# Designing an antibody Fv against a methylmalonyl-CoA mutase domain

The target is the C-terminal domain or subunit of a bacterial methylmalonyl-CoA mutase.

Target sequence: MSRPNTVRCLLGMLGTDVHSKGIRTLARLLDEAGGIEVDYIGEHNSIEGMANAVVESKADIVGVSFSSAAYVEYTRQLIEAMKEKGVGHVPLMLGGMIHPDDIAELKEMGVAGLFGAGSKTQDIISFVQNTGAHKI

Starting Fv, numbered sequentially along each chain: VH: QVQLQESGPGLVKPSQTLSLTCSFSGFSLSTSGVGLGWIRQPSGKGLEWLAYIRWNGAKYYNPSLKSRLTISKDTSKNQVSLKITSVTAADTAVYFCARIKLLVFNYWGQGTLVTVSS VL: DIQMTQSTSSLSASVGDRVTITCRASQRIDDSVAWYQQKPGKAVKLLIYYDDVLYSGVPSRFSGSGSGTDYTLTISSLQQEDFATYFCQQSYSNPWTFGQGTKLEIK

Modelled complex:
């Protein structure tokens, strides 16, 4: 049984994205940071599969990495799938090449964290620790 | 300290079901992101991944063997089991269990030999 | 399925030598490679994961490198205890697959 003060962080990549080095590095660093149980479920996850994983893992926070130009639409679909499964309250963070023109739309969808190129690892770790600790 | 130990029948006749148990200590299979898997090695050959089971009960199987494999866990006993149905001589191998974290087999047992022979 | 090929099945070397062991994937695997050491009668040991990350407690003479389809394990100065069989493994796609192994023998 997981300890009450430990943040359960689910990480994965959606679709056919093949640029996984960044999210694998983040998974390792989060695991090393302490107080975070990291579940990295790999590449090639479907929208439905990722939403199911949020439910099954009882994730406190979910992080998704992408490199596809379709990432805004994938994010919309994931948020909708999570709401349909009763986990729409779980914070979602995104990592990857985030275009400045898309930021406002992603925030309106309810994305809790946006981490583009040049994001500092400590900022992401702190975000996971702070945001994931709020267990509703 | 993390420890894993496989146990199995040693000898199994063709067409029977092979049952293997991995007993482990030094970690919990209830910790998020942790799993335990099975890998086999026929004599003088490479390693073949068979299955793994995750902390939340999710199960993954090598597609080429999926119809014959069943993985399960008993968290109260710190054990994971694998069954292989309808065995043949091709199932003769050393069978290993290994802990999975971050999708990597970071601790392995010493393996147990299973021979399929009439 | 992604095939992992270790073209050299056996390699002879002396203590102190720099040794490289190669592994080729049948498609790009985005550095999702681990390296393992197997000795008779002993548990298999993880050495390197994610292409170039040294696992905790593994001697610094071991290193990994590569990209795309081509990956290598390097032992910078071979020690007596390093005579073993070495396997690469991809964790990019189901099913996870291993190379055939490279046996490192003392010259």
């Amino acid at each position: 049984m997981s300890r009450p003060n430990t943040v359960r962080c689910l990480l994965g990549m959606l679709g056919t994205d093949v640029h996984s080095k960044g999210i694998r590095t983040l998974a390792r660093l989060l695991d090393e940071a302490g107080g975070i149980e990291v579940d990295y479920i790999g590449e090639h996850n479907s929208i439905e599969g990722m939403a199911n994983a949020v439910v099954e893992s009882k994730a406190d926070i979910v992080g998704v990495s992408f490199s596809s130009a379709a990432y805004v639409e994938y994010t919309r679909q994931l948020i909708e799938a999570m709401k349909e499964k009763g986990v729409g309250h779980v914070p979602l963070m995104l990592g990857g090449m985030i275009h400045p023109d898309d930021i406002a739309e992603l925030k309106e969808m309810g994305v809790a964290g946006l981490f583009g190129a040049g994001s500092k690892t400590q900022d992401i770790i702190s975000f996971v620790q702070n945001t994931g600790a709020h267990k509703i | 300290q993390v420890q894993l130990q496989e146990s199995g029948p040693g000898l199994v006749k063709p067409s029977q079901t092979l049952s293997l148990t991995c007993s482990f200590s030094g970690f919990s299979l209830s910790t998020s992101g942790v799993g335990l898997g099975w890998i086999r090695q026929p004599s003088g050959k490479g390693l073949e991944w068979l299955a793994y089971i995750r902390w939340n009960g999710a199960k993954y199987y090598n597609p080429s063997l999926k119809s014959r494999l069943t993985i399960s866990k008993d968290t109260s006993k710190n054990q994971v089991s694998l069954k292989i149905t309808s065995v043949t001589a091709a199932d003769t191998a050393v069978y290993f269990c290994a802990r999975i974290k971050l999708l990597v087999f970071n601790y392995w047992g010493q393996g147990t030999l299973v021979t399929v022979s009439s | 399925d992604i095939q992992m090929t270790q073209s050299t099945s056996s390699l002879s070397a002396s203590v102190g030598d720099r040794v490289t062991i190669t592994c080729r994937a049948s498609q790009r695997i985005d550095d999702s490679v681990a390296w393992y050491q197997q000795k008779p009668g002993k548990a298999v040991k993880l050495l390197i994961y994610y292409d170039d990350v040294l696992y905790s407690g593994v001697p610094s003479r071991f290193s990994g490198s590569g990209s795309g389809t081509d990956y290598t394990l390097t032992i910078s100065s071979l020690q007596q205890e390093d005579f073993a069989t070495y396997f690469c493994q991809q964790s990019y796609s189901n099913p996870w697959t291993f190379g055939q192994g490279t046996k490192l023998e003392i010259k």

Every structure and binding effect here is a computer prediction, not a measurement.

1. What happens with heavy-chain Thr31→Asn, Leu102→Trp and Leu103→Ala together? The combination is predicted to be very harmful, so the starting design remains the parent. There, Thr31 in CDR-H1 rests against target Glu37, while in CDR-H3 Leu102 lies against target Arg28, Asp31 and Val38, and Leu103 against target Tyr40. The variant cannot be placed reliably on the target, and no single swap can be blamed.

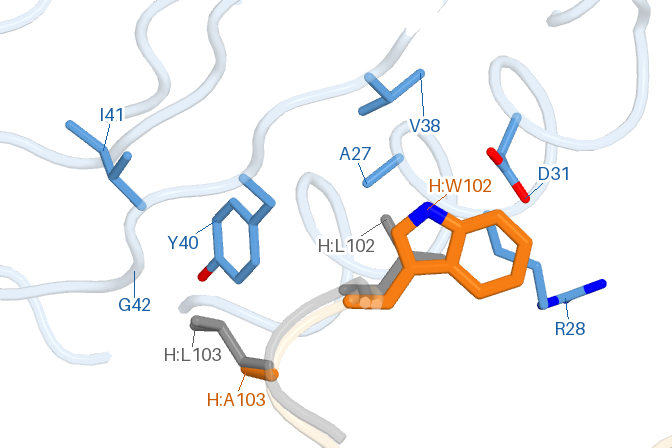
Heavy-chain Leu102→Trp and Leu103→Ala overlaid on the parent's pose near target Arg28, Asp31, Val38 and Tyr40, with old side chains gray, new ones orange and target residues blue. In every panel, a dashed line is a polar contact in that particular model; the text goes by what most predictions agree on, which may be fewer bonds.

2. What does heavy-chain Lys101→Arg do in CDR-H3? It is predicted to be harmless but no improvement, and the parent stays. Both side chains form a salt bridge with target Asp31, suggesting that either positive group can serve this helix residue.

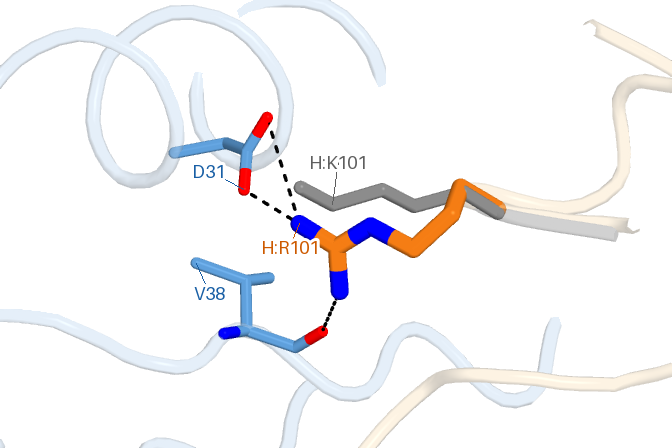
Heavy-chain Lys101→Arg beside target Asp31 and Val38.

3. How does heavy-chain Arg54→Leu fare in CDR-H2? This swap is predicted to be very harmful. Arginine forms a salt bridge with Asp39 on a target strand, and with leucine no dependable binding arrangement emerges. The likely reason is that a short hydrocarbon side chain leaves that acid without its partner.

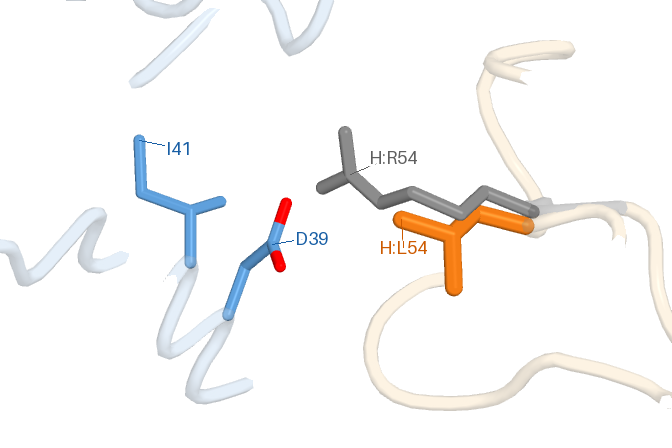
Heavy-chain Arg54→Leu overlaid on the parent's pose near target Asp39 and Ile41.

4. What about heavy-chain Leu103→Ala alone? It is predicted to be severely harmful. Leucine nestles against target Tyr40, whereas the alanine variant yields no trustworthy complex. A methyl group is probably too small to reach the ring, and this swap could be enough to account for the first variant's result.

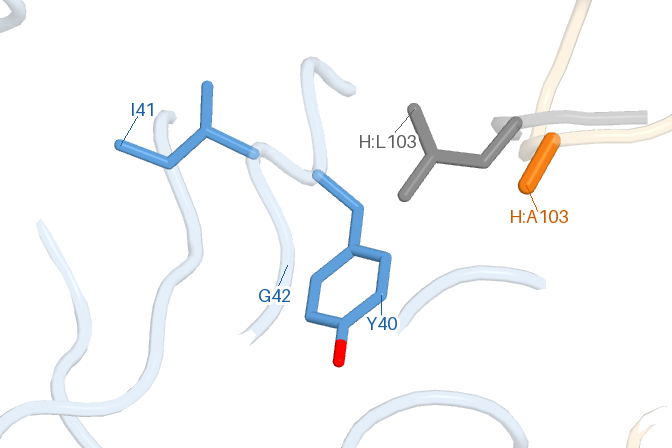
Heavy-chain Leu103→Ala beside target Tyr40, Ile41 and Gly42.

5. What comes of heavy-chain Ser32→His and Arg54→His with light-chain Asp30→Leu? The set is predicted to be very harmful. In the parent, Ser32 makes a backbone hydrogen bond to target Glu37, Arg54 pairs with target Asp39, and Asp30 in CDR-L1 makes polar contacts with target Ser20, Lys21 and Arg24. The variant's position is uncertain, perhaps because both chains give up a charged anchor at once.

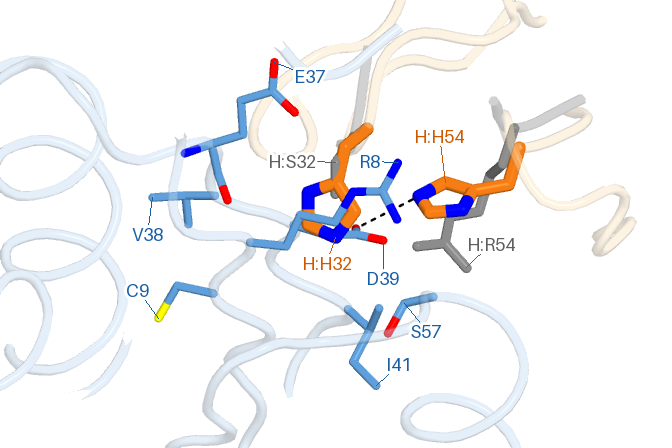
Heavy-chain Ser32→His and Arg54→His near target Arg8, Glu37 and Asp39.

6. How do heavy-chain Gly33→Met and Leu102→Lys work out with light-chain Tyr49→Asp? Together they are predicted to be strongly harmful. Gly33 in CDR-H1 only grazes target Val38 and Asp39, while Leu102 and the framework residue Tyr49 both lean on target Arg28. Lysine might repel that arginine and methionine might crowd the strand, but without a reliable structure these remain guesses.

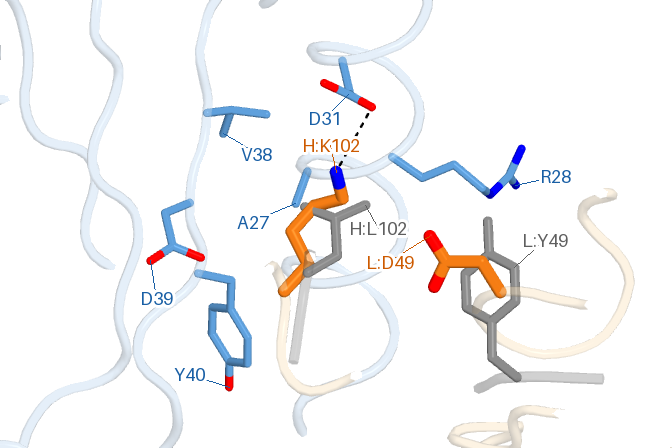
Heavy-chain Leu102→Lys and light-chain Tyr49→Asp near target Arg28, Asp31 and Val38.

7. What follows from heavy-chain Ser32→Arg and Asn56→Asp plus light-chain Tyr50→Arg? These swaps are predicted to be very harmful. In the parent, Ser32 bonds to target Glu37, Asn56 in CDR-H2 brushes target Glu56, and Tyr50 in CDR-L2 lies against target Arg24. No convincing complex forms, possibly because the last two swaps each bring like charges together.

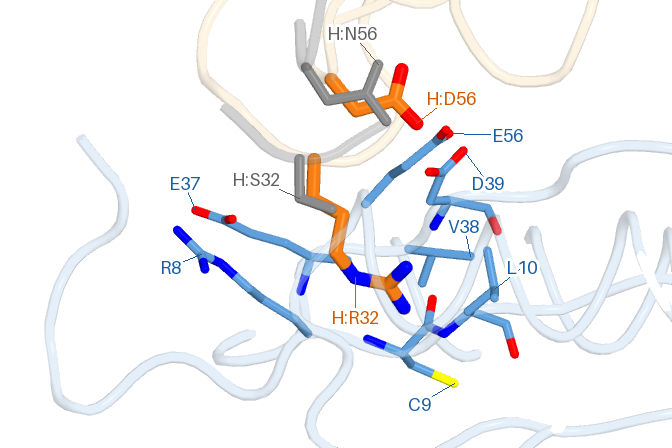
Heavy-chain Ser32→Arg and Asn56→Asp overlaid on the parent's pose near target Arg8, Glu37 and Glu56.

8. What if heavy-chain Asn56→Lys and Leu103→Tyr join light-chain Tyr92→Arg? The trio is predicted to be harmless, with no net gain, and is not kept. Tyr103 replaces leucine's packing with hydrogen bonds to the backbone of target Tyr40 and Gly42. In CDR-L3, Arg92 trades packing on target Glu43 and a hydrogen bond to target His44 for a salt bridge with Glu43, while Lys56 still only brushes target Glu56. Elsewhere, heavy-chain Lys101 gains a bond to the backbone of target Val38, heavy-chain Leu102 leaves that valine, and light-chain Asp30 loses its salt bridge with target Arg24. Gains and losses seem to cancel.

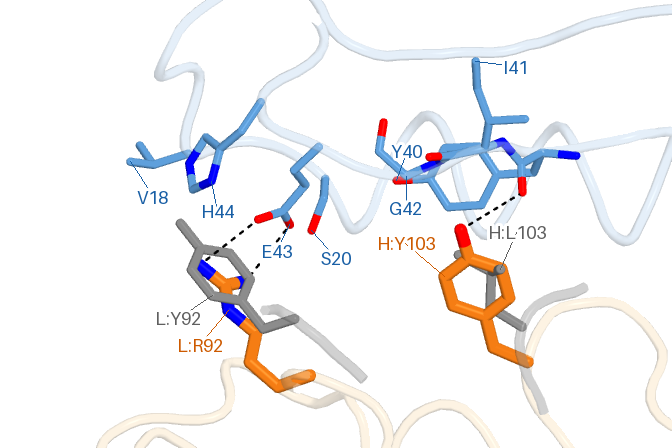
Heavy-chain Leu103→Tyr and light-chain Tyr92→Arg near target Tyr40, Gly42, Glu43 and His44.

9. What does light-chain Ser32→Asn do in CDR-L1? It is predicted to be helpful, and this variant becomes the parent. Serine hydrogen-bonds to target Arg24, whereas asparagine bonds to target Glu43, which light-chain Asp30 now also touches. The longer amide appears well placed to donate a hydrogen bond to this acidic loop residue.

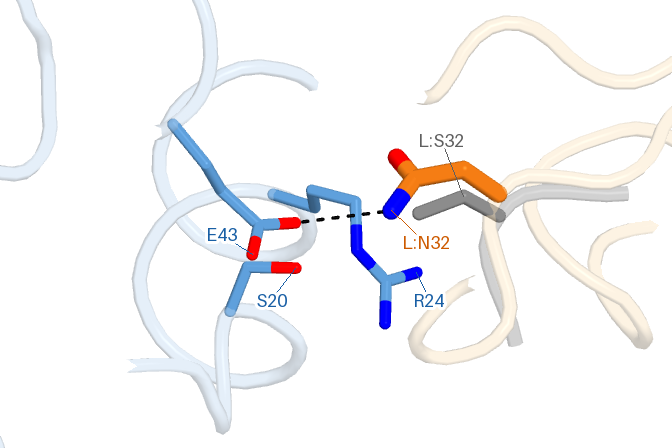
Light-chain Ser32→Asn with target Ser20, Arg24 and Glu43.

10. How does light-chain Tyr55→Phe fare in CDR-L2? Removing the hydroxyl is predicted to be helpful, and the swap is carried forward. Neither ring makes lasting contact with the target, so the contacts do not explain the gain.

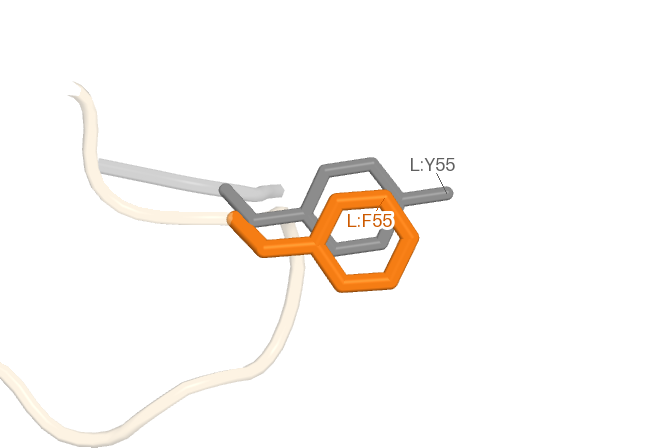
Light-chain Tyr55→Phe, with no target residue close enough to draw.

11. What about heavy-chain Lys101→Arg and Leu102→Tyr with light-chain Asp31→Trp? This group is predicted to be very harmful. In the parent, Lys101 pairs with target Asp31, Leu102 rests on target Arg28, and light-chain Asp31 skims target Arg24. The variant has no reliable placement. Since Arg101 was tolerated earlier, suspicion falls on one or both bulky aromatics.

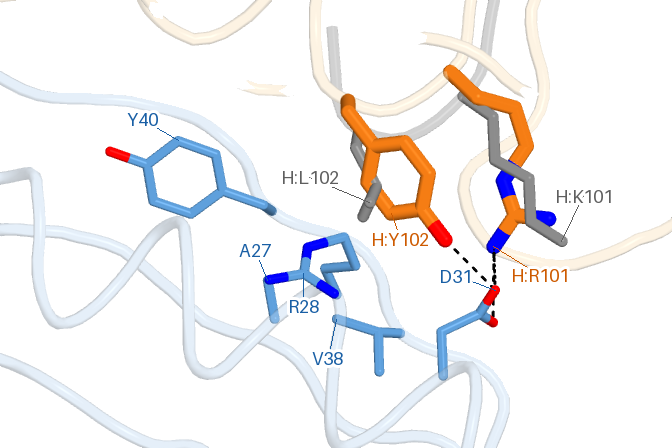
Heavy-chain Leu102→Tyr and Lys101→Arg near target Arg28, Asp31 and Val38.

12. What is the effect of light-chain Asp30→Glu? The longer acid is predicted to be harmful. Aspartate hydrogen-bonds to the side chain and backbone of target Ser20 and forms a salt bridge with target Arg24. Glutamate loses these, keeping the backbone bond to Arg24 and settling against target Val18. A new salt bridge between light-chain Asp52 and target Lys21 does not compensate. With charge unchanged, reach seems to be what matters.

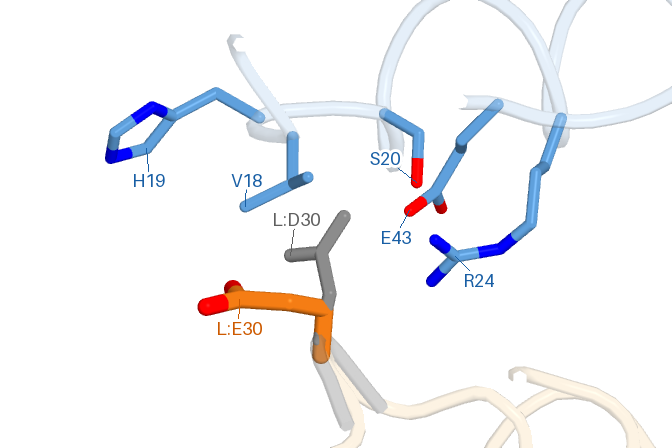
Light-chain Asp30→Glu among target Val18, Ser20, Arg24 and Glu43.

13. What changes with light-chain Asp31→Gly? The swap is predicted to be harmless, though no better, and the parent stands. Either residue only skims target Arg24, so this CDR-L1 side chain looks dispensable. Light-chain Asp30 stops touching target Glu43 at no evident cost.

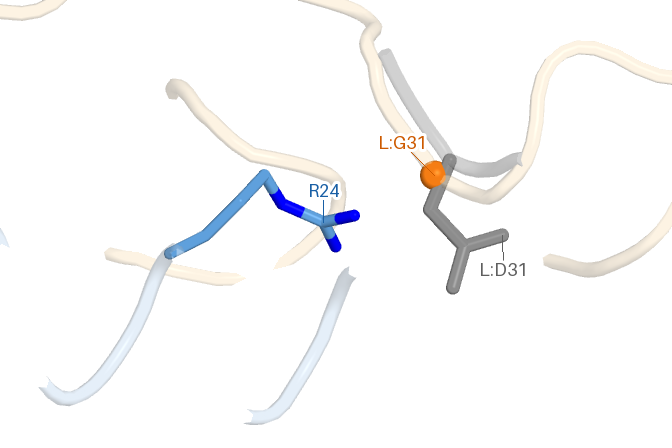
Light-chain Asp31→Gly near target Arg24.

14. How does light-chain Asn32→His turn out? It is predicted to be harmful. Histidine keeps the hydrogen bond to target Glu43, and light-chain Asp52 gains a salt bridge with target Lys21, but light-chain Asp30 loses its hydrogen bonds to target Ser20 and Arg24. The larger ring may nudge the loop out of position.

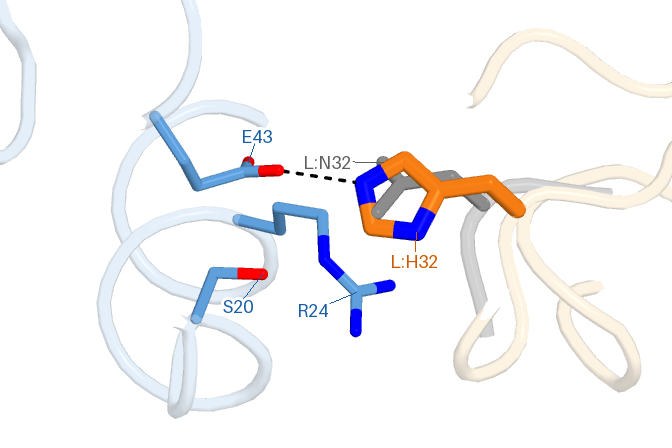
Light-chain Asn32→His with target Ser20, Arg24 and Glu43.

15. What does light-chain Ser93→Asn do in CDR-L3? It is predicted to be neutral and is not adopted. Serine has no stable contact and asparagine only just reaches target His44, apparently too lightly to matter.

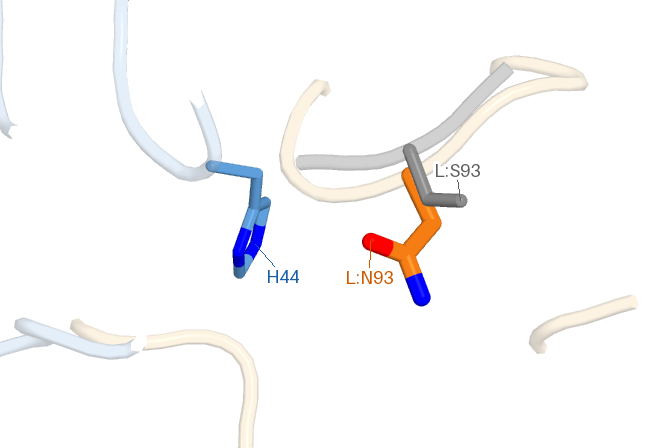
Light-chain Ser93→Asn near target His44.

16. What comes of heavy-chain Gly35→Met and Ala58→Val with light-chain Asp31→Gly? The combination is predicted to be helpful and becomes the parent. Position 35 in CDR-H1 makes no lasting target contact before or after, Val58 in CDR-H2 newly brushes target Glu56, and Gly31 still skims target Arg24. Heavy-chain Leu102 gains packing against target Asp31, while light-chain Asp30 loses its packing against target Glu43. Gly31 alone was neutral, so the heavy-chain swaps probably contribute, perhaps by adjusting the loops, but neither can be singled out.

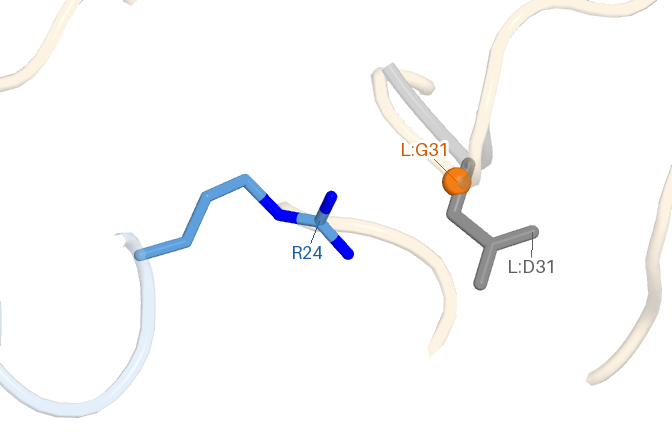
Light-chain Asp31→Gly beside target Arg24.

17. How does heavy-chain Leu36→Val fare in CDR-H1? It is predicted to be harmless but brings no advantage, so leucine stays. Neither residue engages the target steadily, which fits the lack of change.

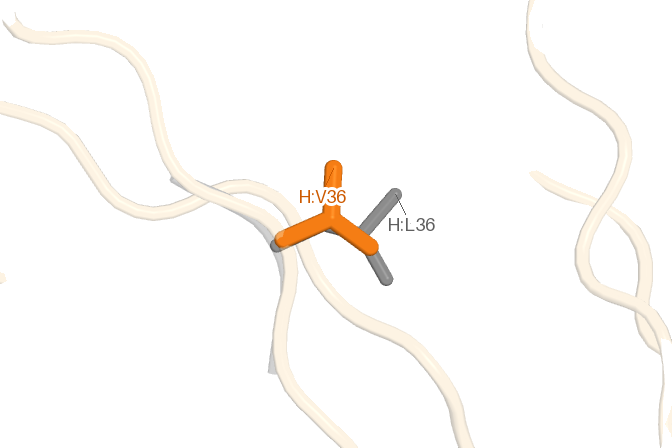
Heavy-chain Leu36→Val, with no target residue close enough to draw.

The best design is variant 16, which is predicted to be far better than the start. It carries heavy-chain Gly35→Met and Ala58→Val and light-chain Asp31→Gly, Ser32→Asn and Tyr55→Phe.

Final sequence: VH: QVQLQESGPGLVKPSQTLSLTCSFSGFSLSTSGVMLGWIRQPSGKGLEWLAYIRWNGVKYYNPSLKSRLTISKDTSKNQVSLKITSVTAADTAVYFCARIKLLVFNYWGQGTLVTVSS VL: DIQMTQSTSSLSASVGDRVTITCRASQRIDGNVAWYQQKPGKAVKLLIYYDDVLFSGVPSRFSGSGSGTDYTLTISSLQQEDFATYFCQQSYSNPWTFGQGTKLEIK

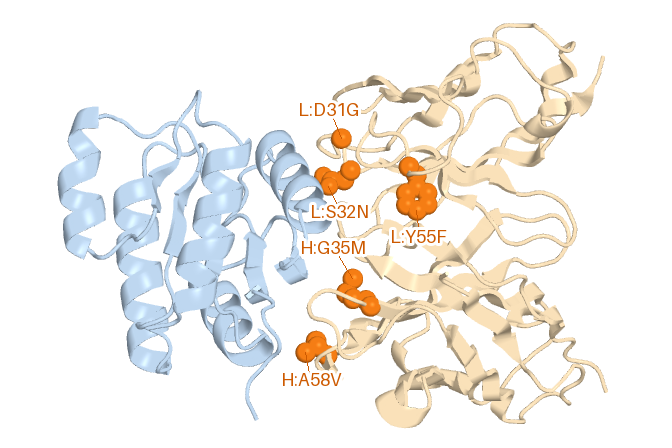
The final complex, with the target pale blue, the binder pale orange and side chains that differ from the start as orange spheres.

So what does this target want? On the heavy chain, the predictions favor positive charges facing its acids: arginine at 54 for target Asp39, and lysine or arginine at 101 for target Asp31. Position 103 needs a substantial side chain by target Tyr40, either leucine or, in one combination, tyrosine. Leu102 fits against target Ala27, Arg28, Asp31 and Val38, while Thr31 and Ser32 meet target Glu37 and Trp55 meets target Ser57.

On the light chain, the predictions favor compact polar residues: aspartate at 30 for target His19 and Ser20, and asparagine at 32 for target Glu43. Tyr49, Tyr50 and Val53 supply packing for target Arg24 and Arg28, and Tyr92 covers target Glu43 and His44. Phenylalanine is preferred at 55, despite making no steady contact.

The predictions argue against leucine at heavy-chain 54, alanine at heavy-chain 103, glutamate at light-chain 30 and histidine at light-chain 32. Aromatics or lysine at heavy-chain 102 also look risky, though they appear only alongside other swaps.